User: The target is a bacterial Clp ATPase C-terminal domain-containing protein.

Target sequence: MLKEQLREIGKIQVSMLAKRLEDKNMDLALSDAALDFLAEVGYDPVYGARPLKRAIQKELETKIAKAILRGEFHNGDTIFVDVELERLSFKKAG

Starting nanobody, numbered sequentially along the chain: DVQLQESGGGLVQAGGSLRLSCAASGSSGIPQLMGWWRQAPGKEREFVARIPWSGHINLADSVKGRFTISIDSAENTLALQMNRLKPEDTAVYYCFAIENRPYWGQGTQVTVSS

Predicted starting complex, target first:
Amino acid sequence: MLKEQLREIGKIQVSMLAKRLEDKNMDLALSDAALDFLAEVGYDPVYGARPLKRAIQKELETKIAKAILRGEFHNGDTIFVDVELERLSFKKAG
Amino acid sequence: DVQLQESGGGLVQAGGSLRLSCAASGSSGIPQLMGWWRQAPGKEREFVARIPWSGHINLADSVKGRFTISIDSAENTLALQMNRLKPEDTAVYYCFAIENRPYWGQGTQVTVSS
Repeated sequence: MLKEQLREIGKIQVSMLAKRLEDKNMDLALSDAALDFLAEVGYDPVYGARPLKRAIQKELETKIAKAILRGEFHNGDTIFVDVELERLSFKKAG
Repeated sequence: DVQLQESGGGLVQAGGSLRLSCAASGSSGIPQLMGWWRQAPGKEREFVARIPWSGHINLADSVKGRFTISIDSAENTLALQMNRLKPEDTAVYYCFAIENRPYWGQGTQVTVSS
């Protein structure tokens, strides 16, 4: 599976998470580096893109949920996901 | 890189209307999100309105029912229609977009006189 195809699958999976955040008046946006990071950790030559969905759940969804519970993001915030020091970073955009 | 250019600011009497525009250039695609923030003198910058690619509009409570946000995808232009303006709406209004990263415009002054 080509890297570009994995990015597009990743975008679809991220958009599903973004729609769930809209109920809390939160928006989600990712840098190109963050999409590439998820594609790298979620690709397997044998299983293809199936691990990508799990990587997105683990690296984005769970971490965002914990950050909301800790009070790092609130109603009305935009969450911007980038890569810092070989890890995903989560910051308010704006 | 994306360049954001605001227009439409000015002086208006309370109860009046203004329409702000923001033209985005240098983009290779549609931004993930566009919106407006404002900053009044001596105050922190505050969220006003945004619209993500999905089209789900979010407005600050202080402007709900008075402001409308829209995107003209053909012109790649973000608009903010501001009605029933109040003196407390006086601020510099900044266009904001996220494509591959956040981008800010230079701002346009809106002044609402009583």

Reply: All structures and binding outcomes here are predicted from modeled complexes, not measured.

User: What does mutating the binder's His56 to Arg, in CDR2, do?

Reply: Predicted affinity is essentially unchanged. Neither version settles into a reliable position on the target, so there are no contacts to compare. The starting design remains the reference.

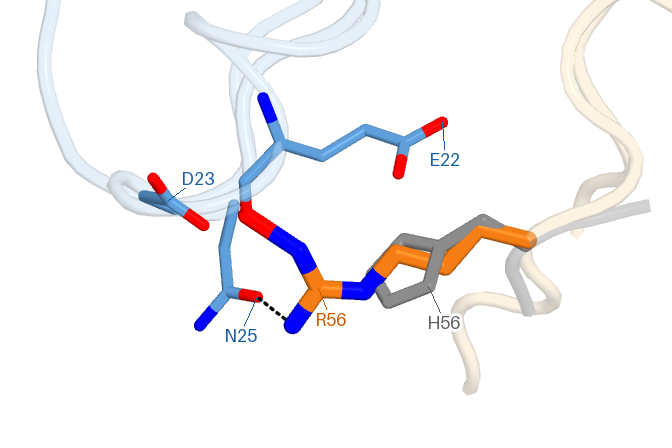
His56 to Arg near target Glu22 and Asn25, with the old side chain gray, the new one orange and target residues blue. Each close-up shows one of several predicted models, with close polar atoms joined by dashes; a bond that most other predictions lack is treated as absent in the text.

User: And Asn100 to Tyr, in CDR3?

Reply: Computed binding goes down. The placement is uncertain both before and after, so contacts cannot explain the drop. Asn100 stays.

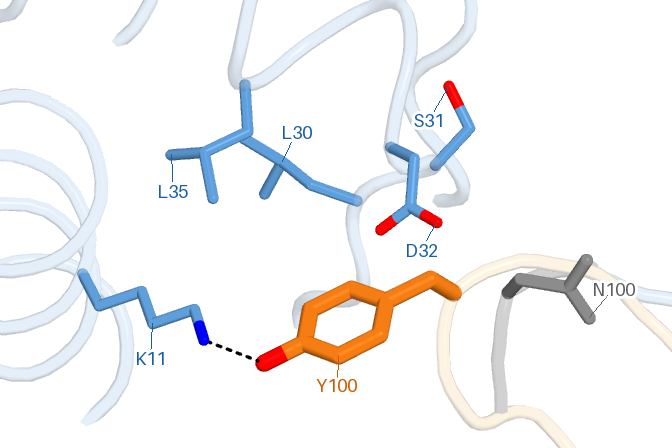
Asn100 to Tyr near target Leu30, Ser31 and Asp32.

User: What about Pro102 to Glu, in the same loop?

Reply: This mutation is expected to enhance affinity, and it becomes the reference. A credible complex now emerges, with Glu102 resting against the target's Ala93 and hydrogen bonding to the backbone of Gly94. Replacing a rigid proline with a flexible, polar residue may let CDR3 fit this end of the target chain.

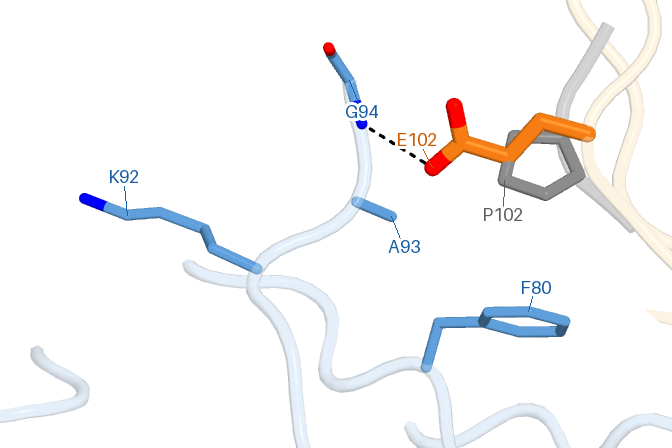
Pro102 to Glu near target Lys92, Ala93 and Gly94.

User: How do Phe96 to Leu and Ile98 to Thr fare together?

Reply: Predicted affinity decreases sharply, so both are dropped. In CDR3, Phe96 lies against the target's Gly94, and Ile98 against its Ala29 and Phe80. With the smaller leucine and more polar threonine, the model cannot place the binder reliably. Lost hydrophobic packing is a plausible cause, though the pair hides which mutation matters more.

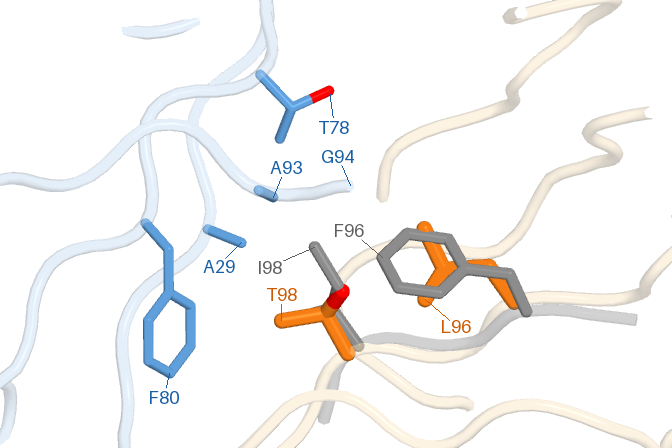
Phe96 to Leu and Ile98 to Thr near target Ala29, Phe80 and Gly94.

User: Back in CDR2, what happens with Asn58 to Tyr?

Reply: Computed binding goes up. Asn58 only grazes the target's Asn25 and Asp27, whereas tyrosine packs against Asn25 and Gly76, both in loops. A flat ring probably suits the amide and exposed backbone there. Tyr58 joins the reference.

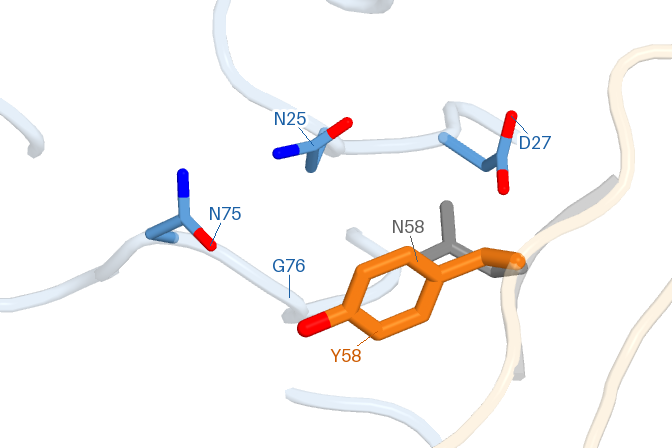
Asn58 to Tyr near target Asn25, Asp27 and Gly76.

User: And Tyr58 to Ser?

Reply: Predicted affinity is much lower, and Tyr58 stays. Serine makes a hydrogen bond to the target's Asn25 but gives up the packing on Asn25 and Gly76. That bond apparently cannot replace the surface a ring covers.

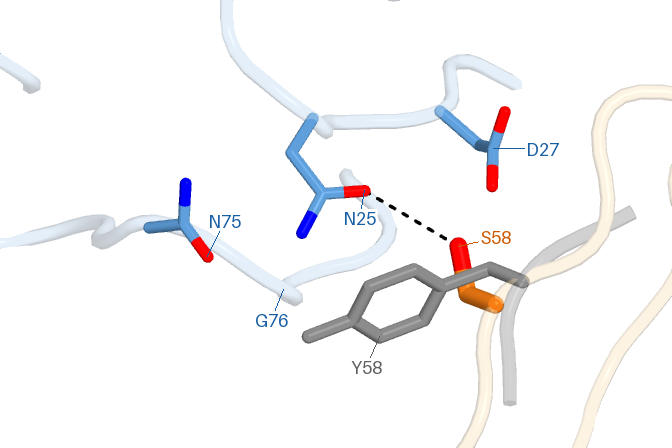
Tyr58 to Ser near target Asn25 and Gly76.

User: What about Gln32 to Lys, in CDR1, with Tyr58 to Val?

Reply: The pair is expected to reduce affinity greatly and is discarded. The binder's Gln32 sits against the target's Ala29 and hydrogen bonds to the backbone of Leu30, while Tyr58 covers Asn25 and Gly76. Trading an amide for a charge and a ring for a short branch leaves no dependable complex, and either could be responsible.

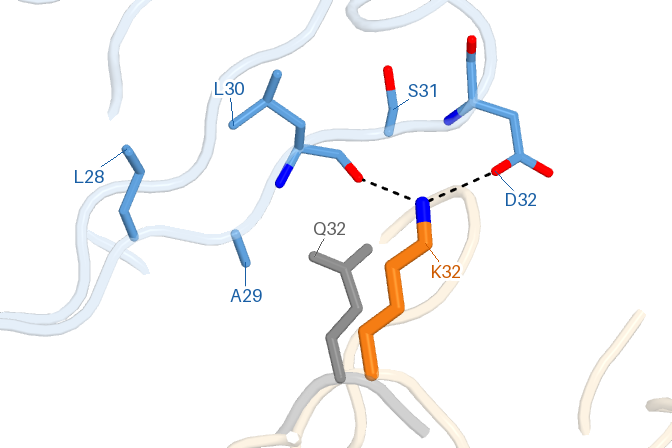
Gln32 to Lys near target Ala29 and Leu30.

User: What does the binder's Ser28 to Gly do?

Reply: Computed binding holds about level. Neither residue at this CDR1 position makes lasting contact with the target, so removing the side chain seems to cost little. The reference keeps Ser28.

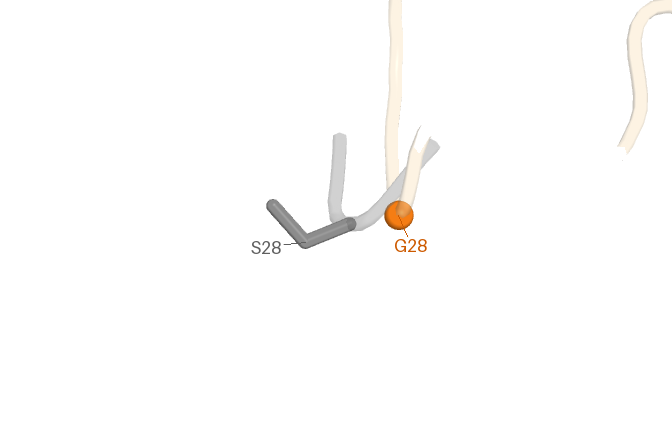
Ser28 to Gly, with no target residue close enough to draw.

User: How about Pro52 to Arg with Glu102 to Tyr?

Reply: Predicted affinity decreases steeply, and neither is kept. Pro52, in CDR2, rests on the target's Asp27, and Glu102 engages Ala93 and Gly94. With both replaced, the placement becomes uncertain. Arginine might crowd the interface despite complementing Asp27's charge, or tyrosine might disrupt the Gly94 bond.

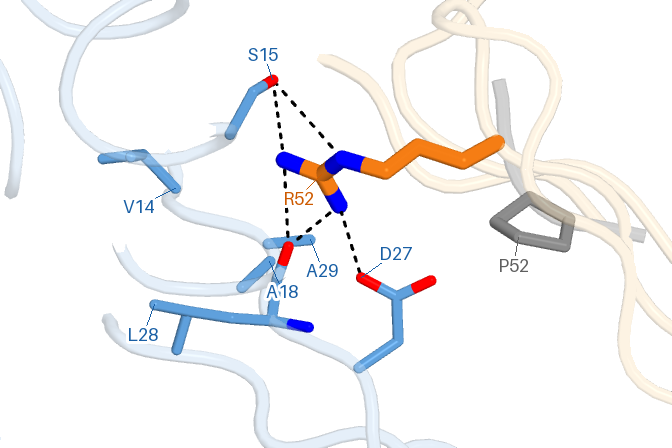
Pro52 to Arg near target Asp27, Leu28 and Ala29.

User: And Pro52 to Ala with Arg101 to Gly?

Reply: Predicted affinity is higher, and both enter the reference. Ala52 only brushes the target's Asp27, where proline packs, and CDR3 position 101 skims Phe80 either way. The gains lie elsewhere: binder Arg50 adds a hydrogen bond to the target's Asp77 backbone, and binder His56 gains packing on Asn25 and a hydrogen bond to Asp27. Smaller residues may let CDR2 settle closer, but neither mutation can be credited alone.

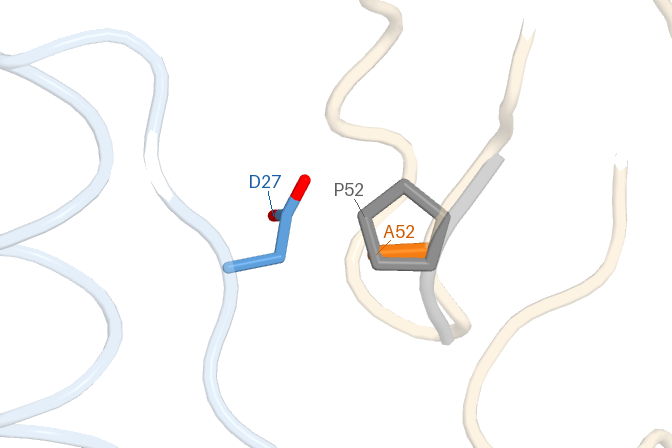
Pro52 to Ala beside target Asp27.

User: What happens with Tyr58 to Phe?

Reply: Computed binding barely moves. Phenylalanine covers the target's Asn25 and Gly76 as tyrosine does, suggesting that the ring matters and the hydroxyl adds little. The reference retains Tyr58.

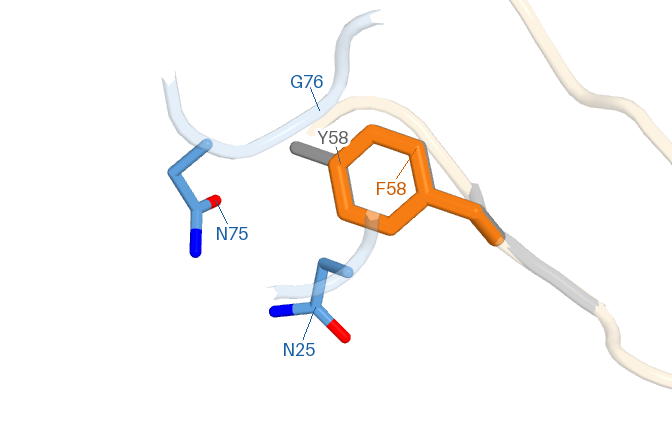
Tyr58 to Phe near target Asn25 and Gly76.

User: What about Arg50 to Val, in CDR2?

Reply: Computed binding goes down drastically, so Arg50 stays. It packs against the target's Asp27 and forms a salt bridge with it, while hydrogen bonding to Thr78 and the backbones of Asn25, Gly76 and Asp77. Short, nonpolar valine cannot supply that network, which likely explains why no convincing complex remains.

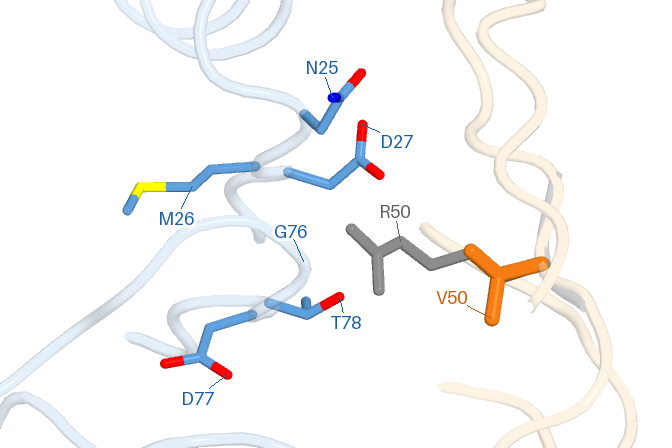
Arg50 to Val, overlaid on the earlier pose, near target Asn25, Asp27, Gly76, Asp77 and Thr78.

User: And His56 to Lys?

Reply: A large reduction in affinity is expected, and His56 stays. Histidine packs on the target's Glu22 and Asn25 and hydrogen bonds to Asp27; lysine keeps only the Glu22 contact. Binder Asn100 also loses its packing on Ser31 and its bond to the Asp32 backbone. Histidine's shape and hydrogen bonding seem to matter more than positive charge. Arginine's neutral result here came before any reliable complex, so it says little about these contacts.

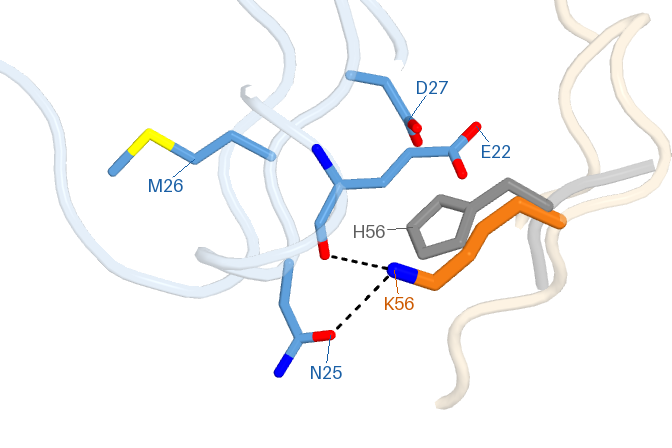
His56 to Lys near target Glu22, Asn25 and Asp27.

User: How does Tyr58 to Leu compare?

Reply: Predicted affinity is lower, so the reference is unchanged. Leucine still packs on the target's Asn25 and Gly76, so the contact partners don't explain the loss. A branched side chain may fit them less snugly than a flat ring.

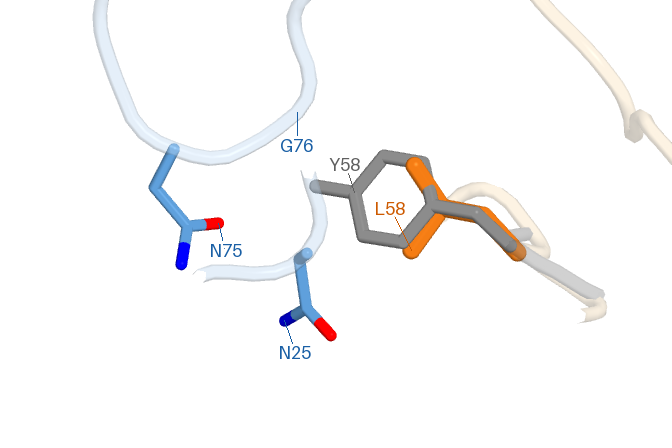
Tyr58 to Leu near target Asn25 and Gly76.

User: What does Ala52 to Tyr do?

Reply: Predicted affinity decreases substantially, and Ala52 remains. Alanine just reaches the target's Asp27, while tyrosine leaves the binder without a clear placement. There is probably little room here, consistent with the earlier pair containing Arg52.

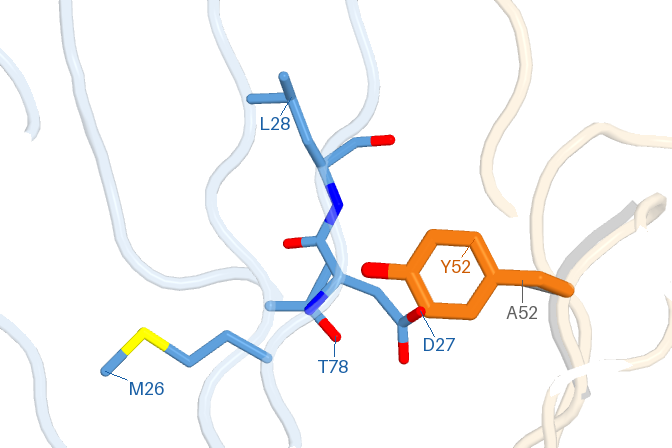
Ala52 to Tyr, overlaid on the earlier pose, near target Asp27 and Thr78.

User: And the binder's Leu33 to Pro, in CDR1?

Reply: Computed binding goes far down, so Leu33 stays. Leucine lies across Asp27 and Thr78, on two strands of the target, and with proline the modeled complex becomes unreliable. Proline has less reach and may also distort the binder's backbone.

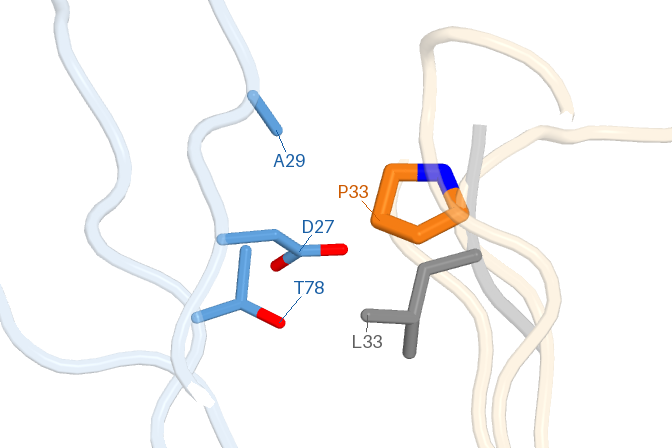
Leu33 to Pro near target Asp27, Ala29 and Thr78.

User: What about Glu102 to Ile?

Reply: This is expected to reduce affinity and is not adopted. Isoleucine keeps the packing on the target's Ala93 but loses the hydrogen bond to Gly94. Binder Asn100 also slips off Ser31, and framework Trp104 off Gly94. Glutamate's bond may help hold this whole stretch in place.

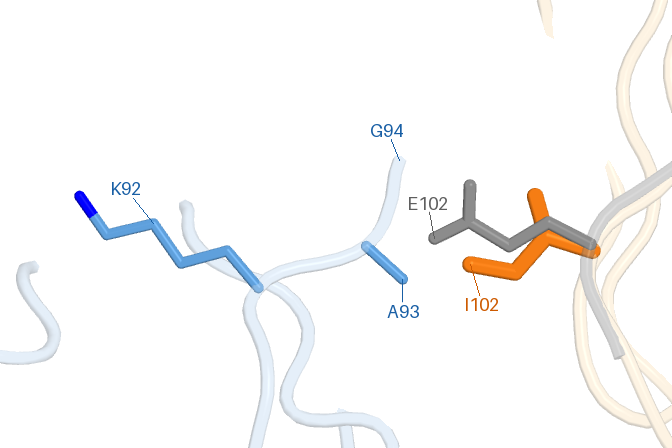
Glu102 to Ile near target Ala93 and Gly94.

User: How does Tyr58 to Lys fare?

Reply: Predicted affinity is far lower, and Tyr58 is retained. The packing on the target's Asn25 and Gly76 gives way to an uncertain placement. A flexible, charged chain seems a poor substitute for an aromatic face.

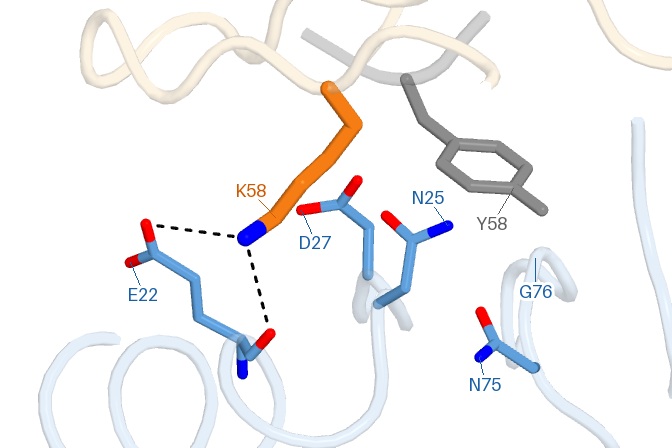
Tyr58 to Lys near target Asn25 and Gly76.

User: And Trp53 to Asn, in CDR2?

Reply: Predicted affinity increases, making this the reference. Neither residue touches the target consistently, and binder His56 even loses its packing on Asn25, so the contacts don't account for the gain.

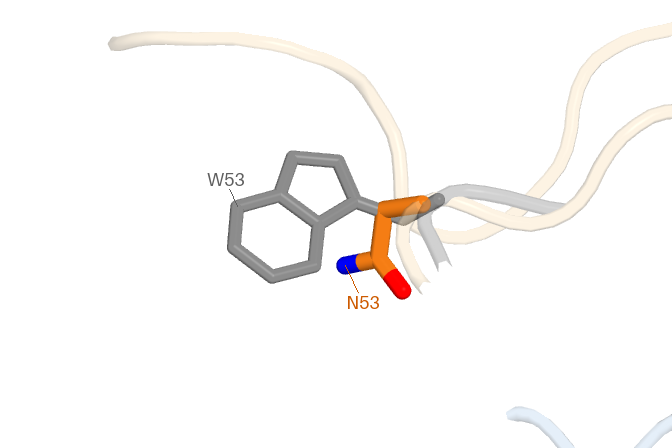
Trp53 to Asn, with no target residue close enough to draw.

User: Which design comes out best overall?

Reply: The one carrying Pro52 to Ala, Trp53 to Asn, Asn58 to Tyr, Arg101 to Gly and Pro102 to Glu. Its predicted affinity is much higher than the starting design's, and its interface is modeled with confidence.

Final sequence: DVQLQESGGGLVQAGGSLRLSCAASGSSGIPQLMGWWRQAPGKEREFVARIANSGHIYLADSVKGRFTISIDSAENTLALQMNRLKPEDTAVYYCFAIENGEYWGQGTQVTVSS

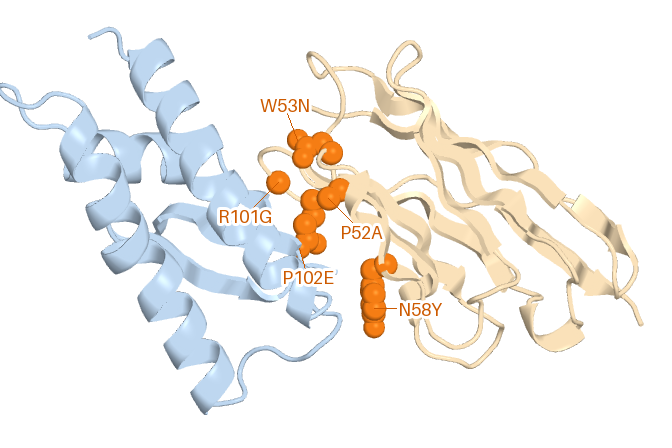
The final complex, with the target pale blue, the binder pale orange and side chains that differ from the start as orange spheres.

User: What does this target want from a binder?

Reply: The predictions favor a polar network around the target's Asp27, supplied by the binder's Arg50 and His56, with Leu33 packing alongside. Binder position 58 needs an aromatic ring, tyrosine or phenylalanine, over the target's Asn25 and Gly76, and position 52 appears best kept small.

In CDR3, they favor Glu102 bonding to the target's Gly94, which the binder's Trp37, Phe96 and Trp104 also pack against, and hydrophobic Ile98 on the target's Phe80. The binder's Gln32 and Asn100 bond to the target backbone at Leu30 and Asp32, and its Ser54 to Glu22. Support for Gln32, Phe96 and Ile98 comes only from paired mutations, and Trp37, Ser54 and Trp104 are untested.

The predictions argue against shortening Arg50, bulk at 52, lysine at 56, non-aromatic residues at 58, proline at 33, and proline or isoleucine at 102.